# Designing a minibinder for a histidine phosphatase family protein

The target is a histidine phosphatase family protein from a hydrothermal vent metagenome.

Target sequence: MLNVVMVRHGQTEGNAGGLIQGQNDTPLTAEGIKDTLAKAVKLEKFKFNTVYSSDLGRAKHTLKALRGALPSLPEAVYSKHLREIDFGEYTGMKKEEIMPTILRHKADTSMKYPGGESGDDLIKRVRRFFTKCLDRHKNETVLVVSHYGVMETVIRKFTDRPADVPVTIDPEAVYQLCFDGLTSANVKVL

Starting binder: GPVKVKQRVMYDDVPEEVEVETDDEPFDKVLNDPENKKMYTKLAEELKAKGHTGIYENIIKFLQ

Co-folded model of the target and the binder:
């Protein structure tokens, strides 16, 4: 059994500007820091055995703010498997302008963003990460700092939920998942 | 500018400590900016007012 507590990085300037960031970074906003510190309040009750984080700058920045509030957090293990999907040639574009393209890729996860990843590529690397995490951690609690696409993938693919219910990630929430195998987690929103 | 730091990274699904060259400049610039320190201080004070005194103290120490 593994307890996973997942948080998204704080709001960035790219998020505030409606831009597709993928694997490019912009700084966290003041609102992003505020929401990150609010997450630290929710995280205070946990004792984490390990911290995993995306190695993208916005995740690192979020984690540093979290460690400022919670200095007892263990040293992070960074993983490229926890990165946001690579949007390839669409990186930096206005999300609103390419929304039909995004919807097509969500409907067909085999479809690769040119110069980037497919939804299936994302699912594969996220599954690999959590499968190894389950092997490595027995009756432990881990923190995962990641991105919207990864969190959506985990909840959609690795939780006990109806297949026809859409998944929407609240970017300000803390998600607690208890895994007893890769597909048995119940989701708690804190 | 860029510095070399030790980080624990997943390599072939096993955590390893590696030396990476990283530019911590965006966060270090944010933290060293007096306006950002003021912002962190204000947010910490808001948390203290809500009863989160331990986190307040941690943030104040973090800003030093």
């Amino acid at each position: 059994m593994l307890n996973v507590v997942m948080v998204r990085h704080g709001q960035t300037e790219g998020n505030a500007g409606g831009l597709i960031q993928g694997q490019n970074d912009t700084p966290l906003t003041a609102e992003g820091i505020k929401d990150t510190l609010a997450k630290a309040v929710k995280l205070e009750k946990f004792k984490f055995n390990t911290v995993y984080s995306s190695d993208l700058g916005r995740a690192k920045h979020t984690l540093k703010a979290l460690r400022g509030a919670l200095p007892s957090l263990p040293e992070a293990v960074y993983s490229k498997h926890l990165r946001e999907i690579d949007f390839g040639e669409y990186t930096g574009m206005k999300k609103e302008e390419i929304m039909p393209t995004i919807l097509r890729h969500k409907a067909d996860t085999s479809m690769k963003y040119p110069g980037g990843e497919s939804g299936d590529d994302l699912i594969k690397r996220v599954r690999r990460f959590f499968t190894k995490c389950l092997d490595r951690h027995k009756n432990e609690t881990v923190l995962v700092v990641s991105h919207y696409g990864v969190m959506e993938t985990v909840i959609r693919k690795f939780t006990d939920r109806p297949a026809d219910v859409p998944v929407t990630i609240d970017p300000e929430a803390v998600y607690q998942l208890c895994f007893d195998g890769l597909t048995s987690a119940n989701v708690k929103v804190l | 500018g860029p510095v070399k730091v030790k980080q624990r990274v997943m390599y072939d699904d096993v955590p390893e400590e590696v030396e990476v060259e990283t530019d911590d400049e965006p966060f270090d610039k944010v933290l060293n900016d007096p306006e950002n320190k003021k912002m962190y201080t204000k947010l910490a004070e808001e948390l203290k007012a809500k009863g989160h005194t331990g986190i307040y103290e941690n943030i104040i120490k973090f800003l030093q």

All structures and binding outcomes here are computed predictions, not measurements.

## Mutant 1

What happens on changing binder arginine 8 to leucine, proline 15 to leucine and aspartate 28 to serine?

Result: The mutant is predicted to bind worse, so the starting binder remains the working design. Leu8 keeps the binder strand's backbone hydrogen bond to target Tyr78. In the adjoining loop, Leu15 loses proline's contact with target Arg136, and Asp13 loses its hydrogen bond there, which may explain the setback.

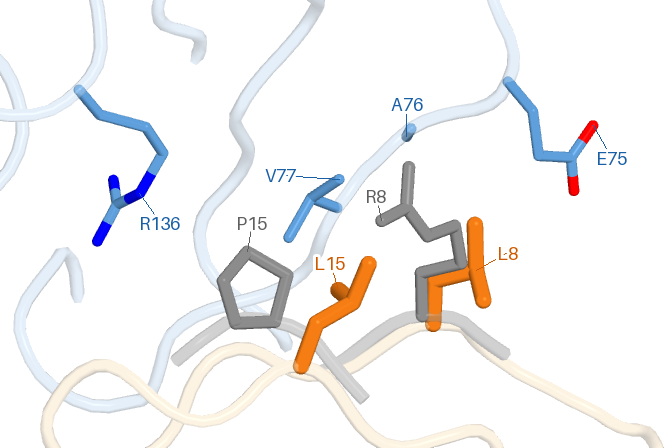
Binder swaps to Leu8 and Leu15 near target Val77 and Arg136, with old side chains gray, new ones orange and target residues blue. These views use one predicted model apiece and draw its polar contacts as dashes; a bond that most other predictions lack is treated as absent in the text.

## Mutant 2

What about binder arginine 8 to leucine, methionine 10 to serine and aspartate 13 to glutamate?

Result: The swaps are predicted to be harmless, but are not kept. The binder shifts, and all three positions let go of the target, including Val77, Tyr78 and Arg128. The contacts do not explain why this costs so little.

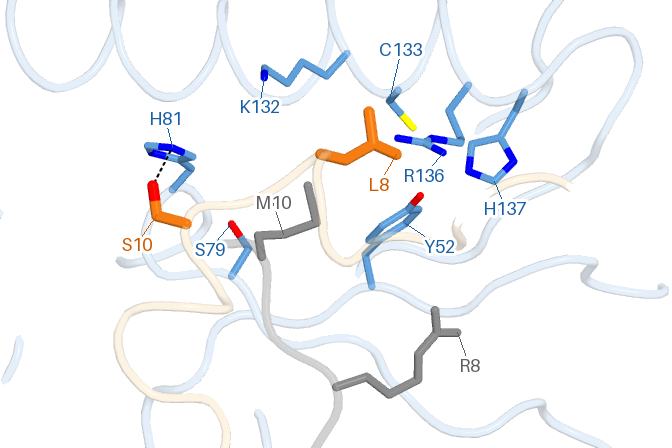
Binder swaps to Ser10 and Leu8, with target Tyr52, Ser79 and Arg136.

## Mutant 3

How does the binder fare with methionine 10 to isoleucine, aspartate 28 to serine and leucine 47 to asparagine?

Result: It comes out behind in the prediction. Ile10 loses methionine's contact with target Ser79, and polar Asn47, in the second helix, gives up a light touch on target Leu37 and Val41. The binder shifts, and its Asp13 loses a salt bridge to target Arg128.

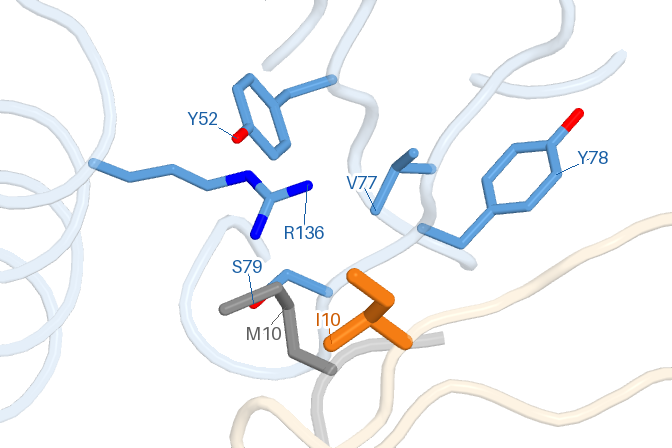
The binder swap to Ile10, with target Val77, Tyr78 and Ser79.

## Mutant 4

What follows from binder phenylalanine 27 to tryptophan, methionine 39 to histidine and asparagine 58 to tyrosine?

Result: Predicted binding is far worse. In the working design, Phe27 rests against target His61 and Lys64, Met39 against target Ala30 and Ile33, and Asn58 hydrogen-bonds to the backbone of target Ala69. Every binder helix is altered and the mutant cannot be placed reliably, so the cause is unclear.

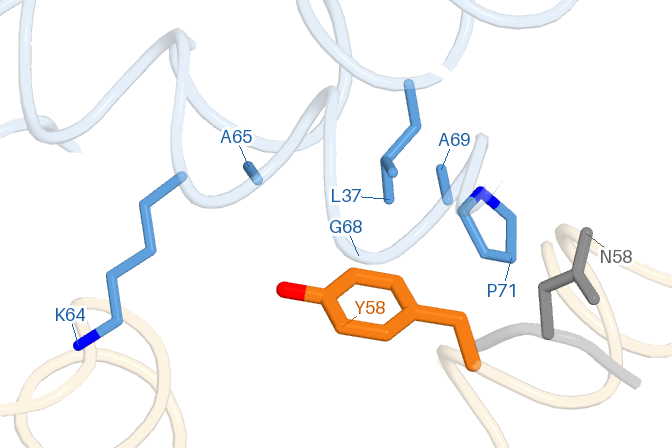
The binder swap to Tyr58, with target Ala69 and Pro71.

## Mutant 5

What if the binder takes glutamine 7 to asparagine, phenylalanine 27 to glycine and tyrosine 40 to glutamate?

Result: The set is predicted to be very harmful, and no trustworthy complex emerges. Glycine removes the Phe27 ring and may loosen the first helix, while glutamate puts a charge where binder Tyr40 meets the target's hydrophobic Ile33.

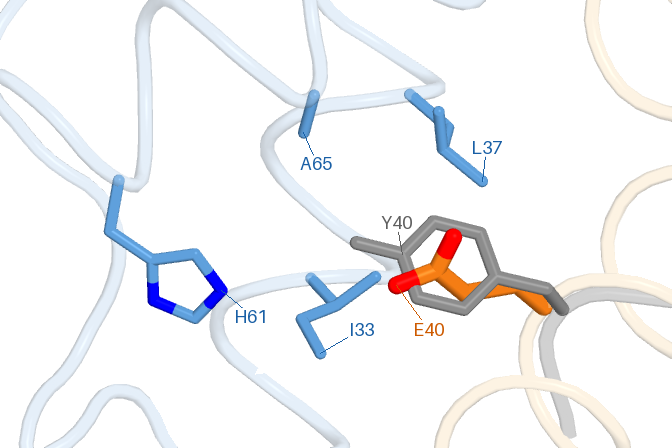
The binder swap to Glu40, with target Ile33 and Leu37.

## Mutant 6

What comes of binder phenylalanine 27 to lysine, isoleucine 59 to asparagine and phenylalanine 62 to tyrosine?

Result: These swaps are predicted to destabilize the complex greatly, leaving its geometry uncertain. Binder Lys27 might repel target Lys64, and polar Asn59 seems a poor substitute for isoleucine against target Leu37 and Ala69.

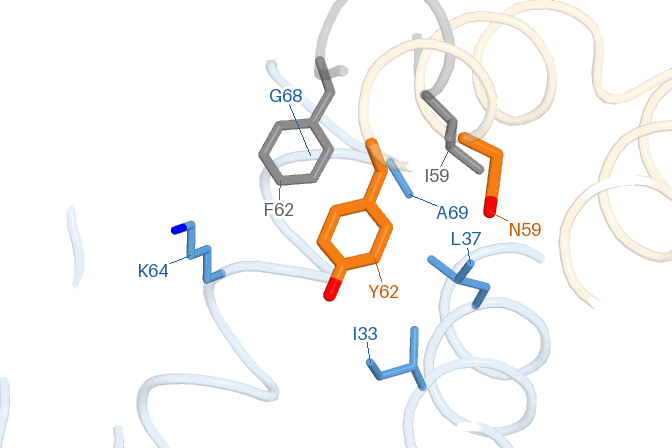
Binder swaps to Asn59 and Tyr62, with target Leu37, Gly68 and Ala69.

## Mutant 7

How about binder aspartate 13 to glutamine, phenylalanine 27 to asparagine and asparagine 58 to isoleucine?

Result: This mutant falls far behind in the prediction, with no dependable placement. It removes the charge that pairs with target Arg128, the ring against target His61 and the amide that bonds to target Ala69. Any of these could matter.

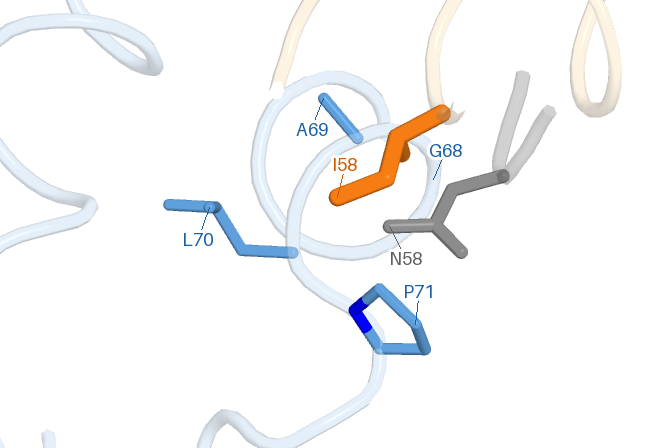
The binder swap to Ile58, with target Ala69 and Pro71.

## Mutant 8

What is the effect of binder methionine 10 to phenylalanine, proline 15 to isoleucine and glycine 54 to lysine?

Result: Predicted binding is about the same, and the working design stands. Phe10 trades methionine's packing against target Val77 and Ser79 for a pocket that includes target Tyr52, Phe129, Lys132 and Arg136. Binder Asp13 loses its salt bridge to target Arg128, perhaps offsetting any benefit.

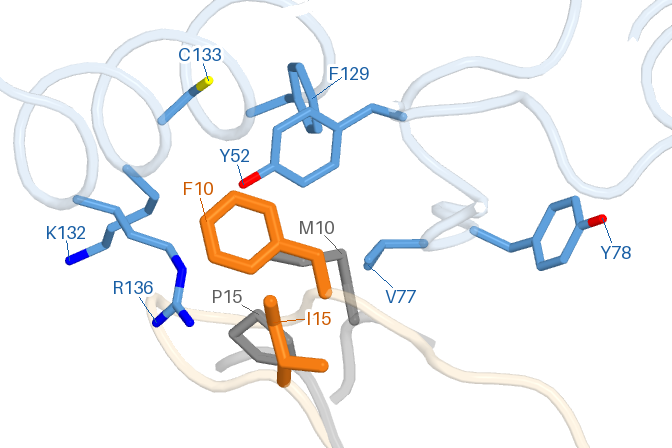
Binder swaps to Phe10 and Ile15, with target Tyr52, Phe129 and Arg136.

## Mutant 9

What if binder methionine 10 to phenylalanine and proline 15 to isoleucine come with aspartate 28 to glutamate?

Result: The prediction is level again, and nothing is carried forward. Phe10 finds the same pocket, Ile15 preserves proline's contacts with target Val77 and Arg136, and the bridge to target Arg128 again disappears. Binder position 28 makes no lasting contact either way.

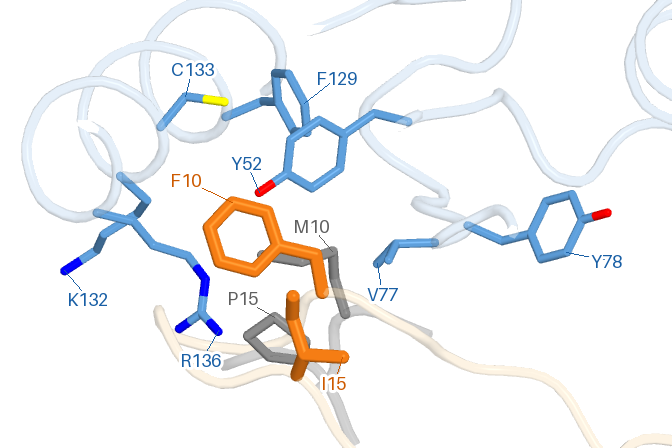
Binder swaps to Phe10 and Ile15, with target Val77, Phe129 and Lys132.

## Mutant 10

How does the binder respond to phenylalanine 27 to aspartate, isoleucine 55 to phenylalanine and phenylalanine 62 to serine?

Result: It is predicted to bind far worse, and its position is unresolved. A ring may crowd the space Ile55 fills between target Val41 and Leu70, while serine offers little cover for target Gly68. Every mutant lacking binder Phe27 so far drops sharply, which suggests that ring matters, although other swaps always accompany its loss.

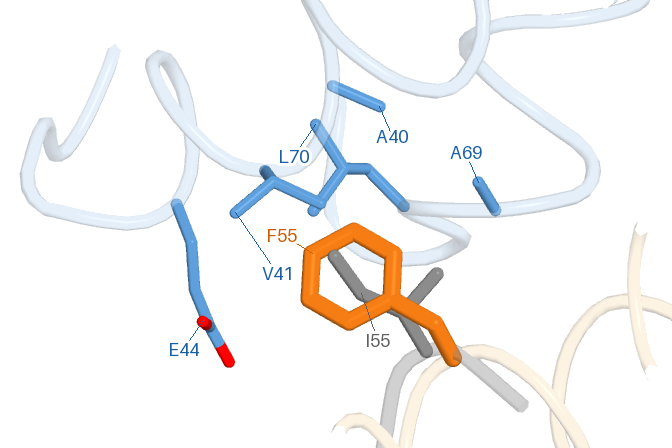
The binder swap to Phe55, with target Val41, Glu44 and Leu70.

## Mutant 11

What do methionine 10 to phenylalanine, valine 30 to threonine and asparagine 58 to arginine do for the binder?

Result: Together they are predicted to be harmful. Arg58 gains a salt bridge to target Glu44 but forfeits the hydrogen bond to target Ala69. Binder Phe27 and Ile55 also slip off target Lys64 and Leu70, respectively, and these losses may outweigh the new charge pair.

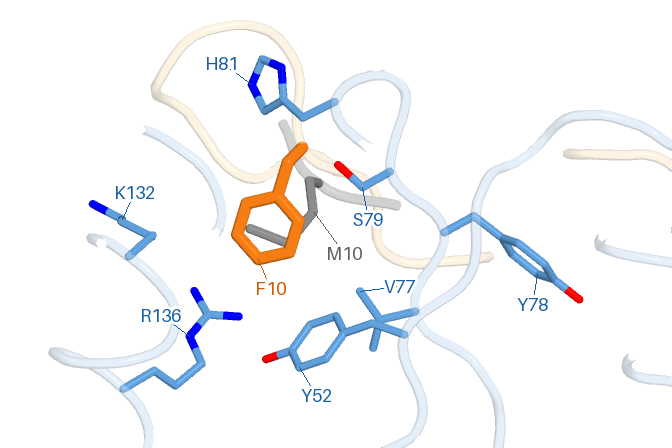
The binder swap to Phe10, with target Tyr52, Val77 and Ser79.

## Mutant 12

Where do proline 15 to glutamine, asparagine 58 to tryptophan and phenylalanine 62 to tyrosine leave the binder?

Result: It comes out behind in the prediction. The binder shifts, with bulky Trp58 lying against target Leu37, Ala65 and Gly68, and Tyr62 only grazing target Lys64. Losing the hydrogen bond to target Ala69 may contribute, as may losing proline's contact with target Arg136.

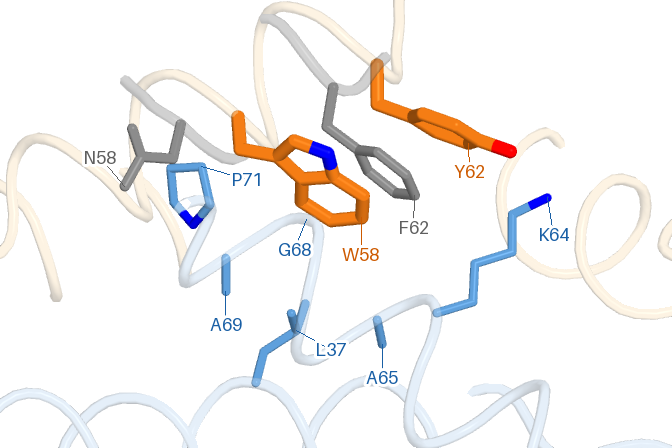
Binder swaps to Trp58 and Tyr62, with target Leu37, Lys64 and Gly68.

## Mutant 13

What happens with binder glutamine 7 to glutamate, methionine 10 to phenylalanine and proline 15 to glutamate?

Result: This mutant is predicted to bind far better and becomes the working design. Glu7 stays against target Tyr78 and adds a salt bridge to target Lys60. Glu15 replaces proline's packing with a bridge to target Arg136, while Phe10 occupies the aromatic pocket. Since earlier Phe10 mutants bring no gain, matching acids to these basic residues plausibly helps, though no swap is tested alone.

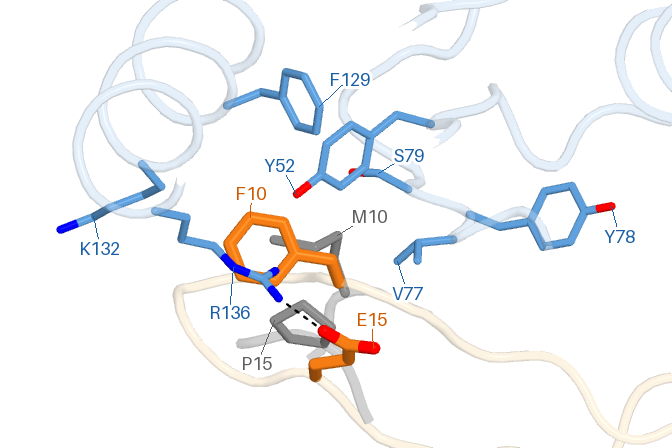
Binder swaps to Phe10 and Glu15, with target Tyr52, Phe129 and Arg136.

## Mutant 14

What about binder aspartate 24 to leucine, methionine 39 to glutamine and histidine 52 to valine?

Result: The trio is predicted to be harmless, but is not adopted. Leu24 exchanges a hydrogen bond to target His61 and a salt bridge to target Lys64 for packing against that lysine. Gln39 and Val52 only brush the target, suggesting that the original contacts are dispensable.

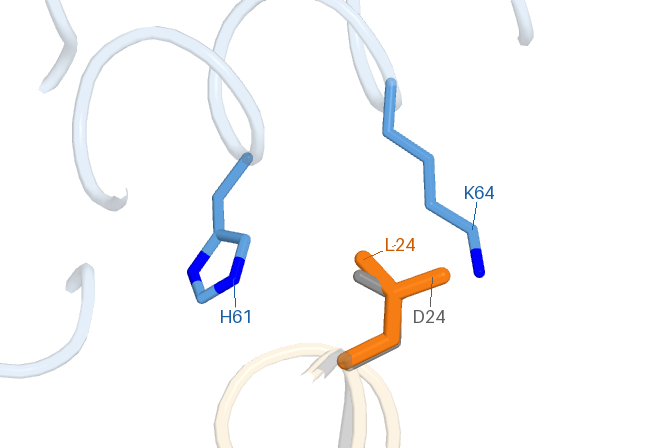
The binder swap to Leu24, with target His61 and Lys64.

## Mutant 15

How does the binder fare with tyrosine 11 to aspartate, aspartate 23 to asparagine and aspartate 28 to tyrosine?

Result: The swaps are predicted to stabilize the complex, and all three join the working design. Where Tyr11 leans on target His81, the smaller Asp11 hydrogen-bonds along the target's Ser79, Lys80 and His81. Tyr28 replaces a salt bridge to target Lys64 with packing, and Asn23 keeps a backbone hydrogen bond to target His61. Binder Asp13 also regains its bridge to target Arg128, so the loop's richer polar network may explain the gain.

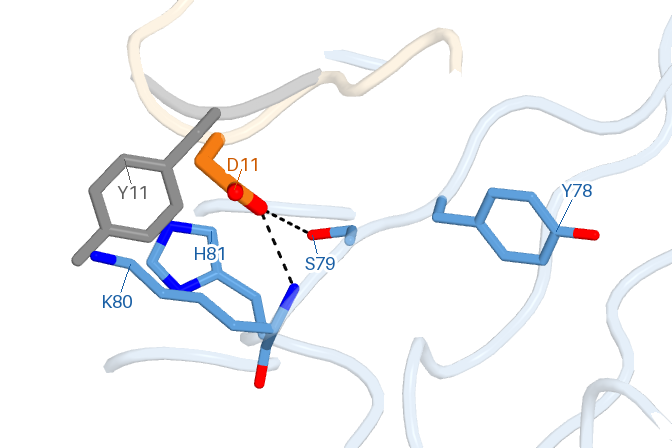
The binder swap to Asp11, with target Ser79, Lys80 and His81.

## Mutant 16

What follows from binder arginine 8 to methionine, aspartate 24 to glutamate and leucine 31 to phenylalanine?

Result: The combination is predicted to be very harmful and is dropped. Met8 cannot make arginine's hydrogen bond to the backbone of target Glu75, and Glu24 loses aspartate's hold on target His61 and Lys64. Phe31 moves against target Lys64 and Ala65, possibly crowding binder Phe27, which parts from target Leu28 and Ile33.

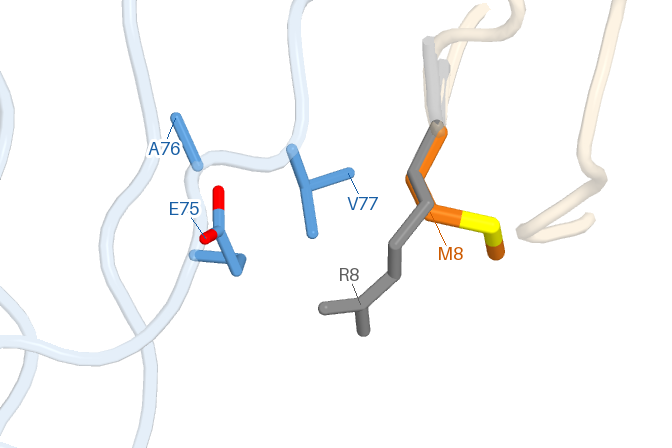
The binder swap to Met8, with target Glu75 and Val77.

## Mutant 17

What if the binder takes glutamate 7 to glutamine, aspartate 11 to asparagine and glutamate 15 to isoleucine?

Result: Predicted binding is about unchanged, and the working design stays. Gln7 hydrogen-bonds to target Lys60, Asn11 retains aspartate's network, and Ile15 lies against target Val77 and Arg136. The salt bridges from binder positions 7 and 15 thus appear replaceable here, so charge alone may not explain mutant 13.

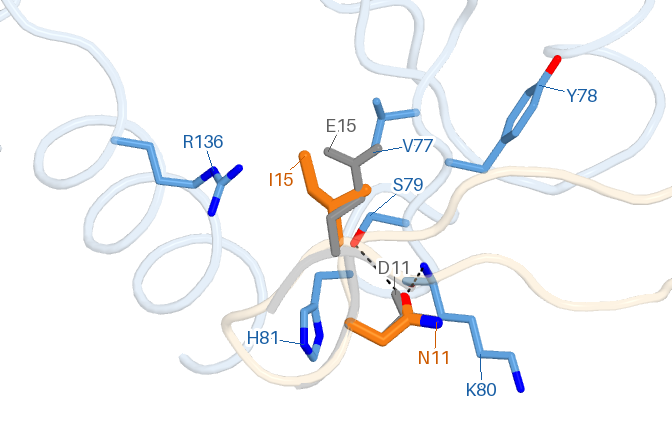
Binder swaps to Asn11 and Ile15, with target Val77, Ser79 and Arg136.

## What the target wants from a binder

The best design is mutant 15, predicted to bind far better than the start. It carries the swaps to Glu7, Phe10, Asp11, Glu15, Asn23 and Tyr28.

Final binder: GPVKVKERVFDDDVEEEVEVETNDEPFYKVLNDPENKKMYTKLAEELKAKGHTGIYENIIKFLQ

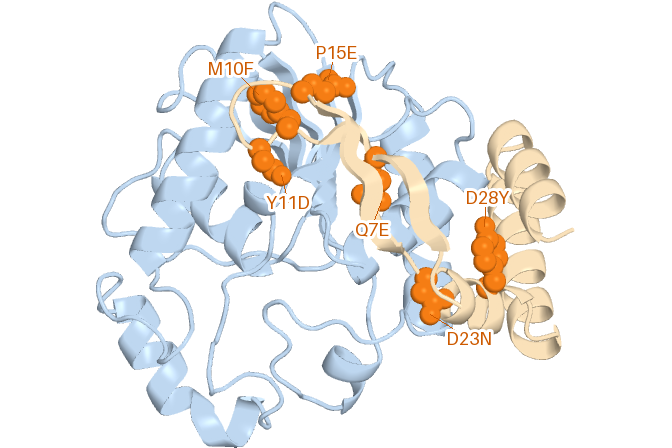
The final complex, with the target pale blue, the binder pale orange and side chains that differ from the start as orange spheres.

The predictions favor a binder strand paired with the backbone of target Tyr78, followed by a ring at position 10 against target Phe129 and a small hydrogen-bonding side chain at 11. Acids at binder positions 7, 13 and 15 suit the target's Lys60, Arg128, Lys132 and Arg136, although Gln7 and Ile15 can also serve.

On the binder's helices, the predictions favor Phe27 against target His61 and Lys64, hydrophobic or aromatic side chains at 40, 43, 55, 59 and 62, and Asn58 to bond with the backbone of target Ala69. They disfavor replacing Phe27, making those hydrophobic positions small and polar or charged, and adding bulk at 58 or perhaps 31. Each preference is inferred from swaps made in groups.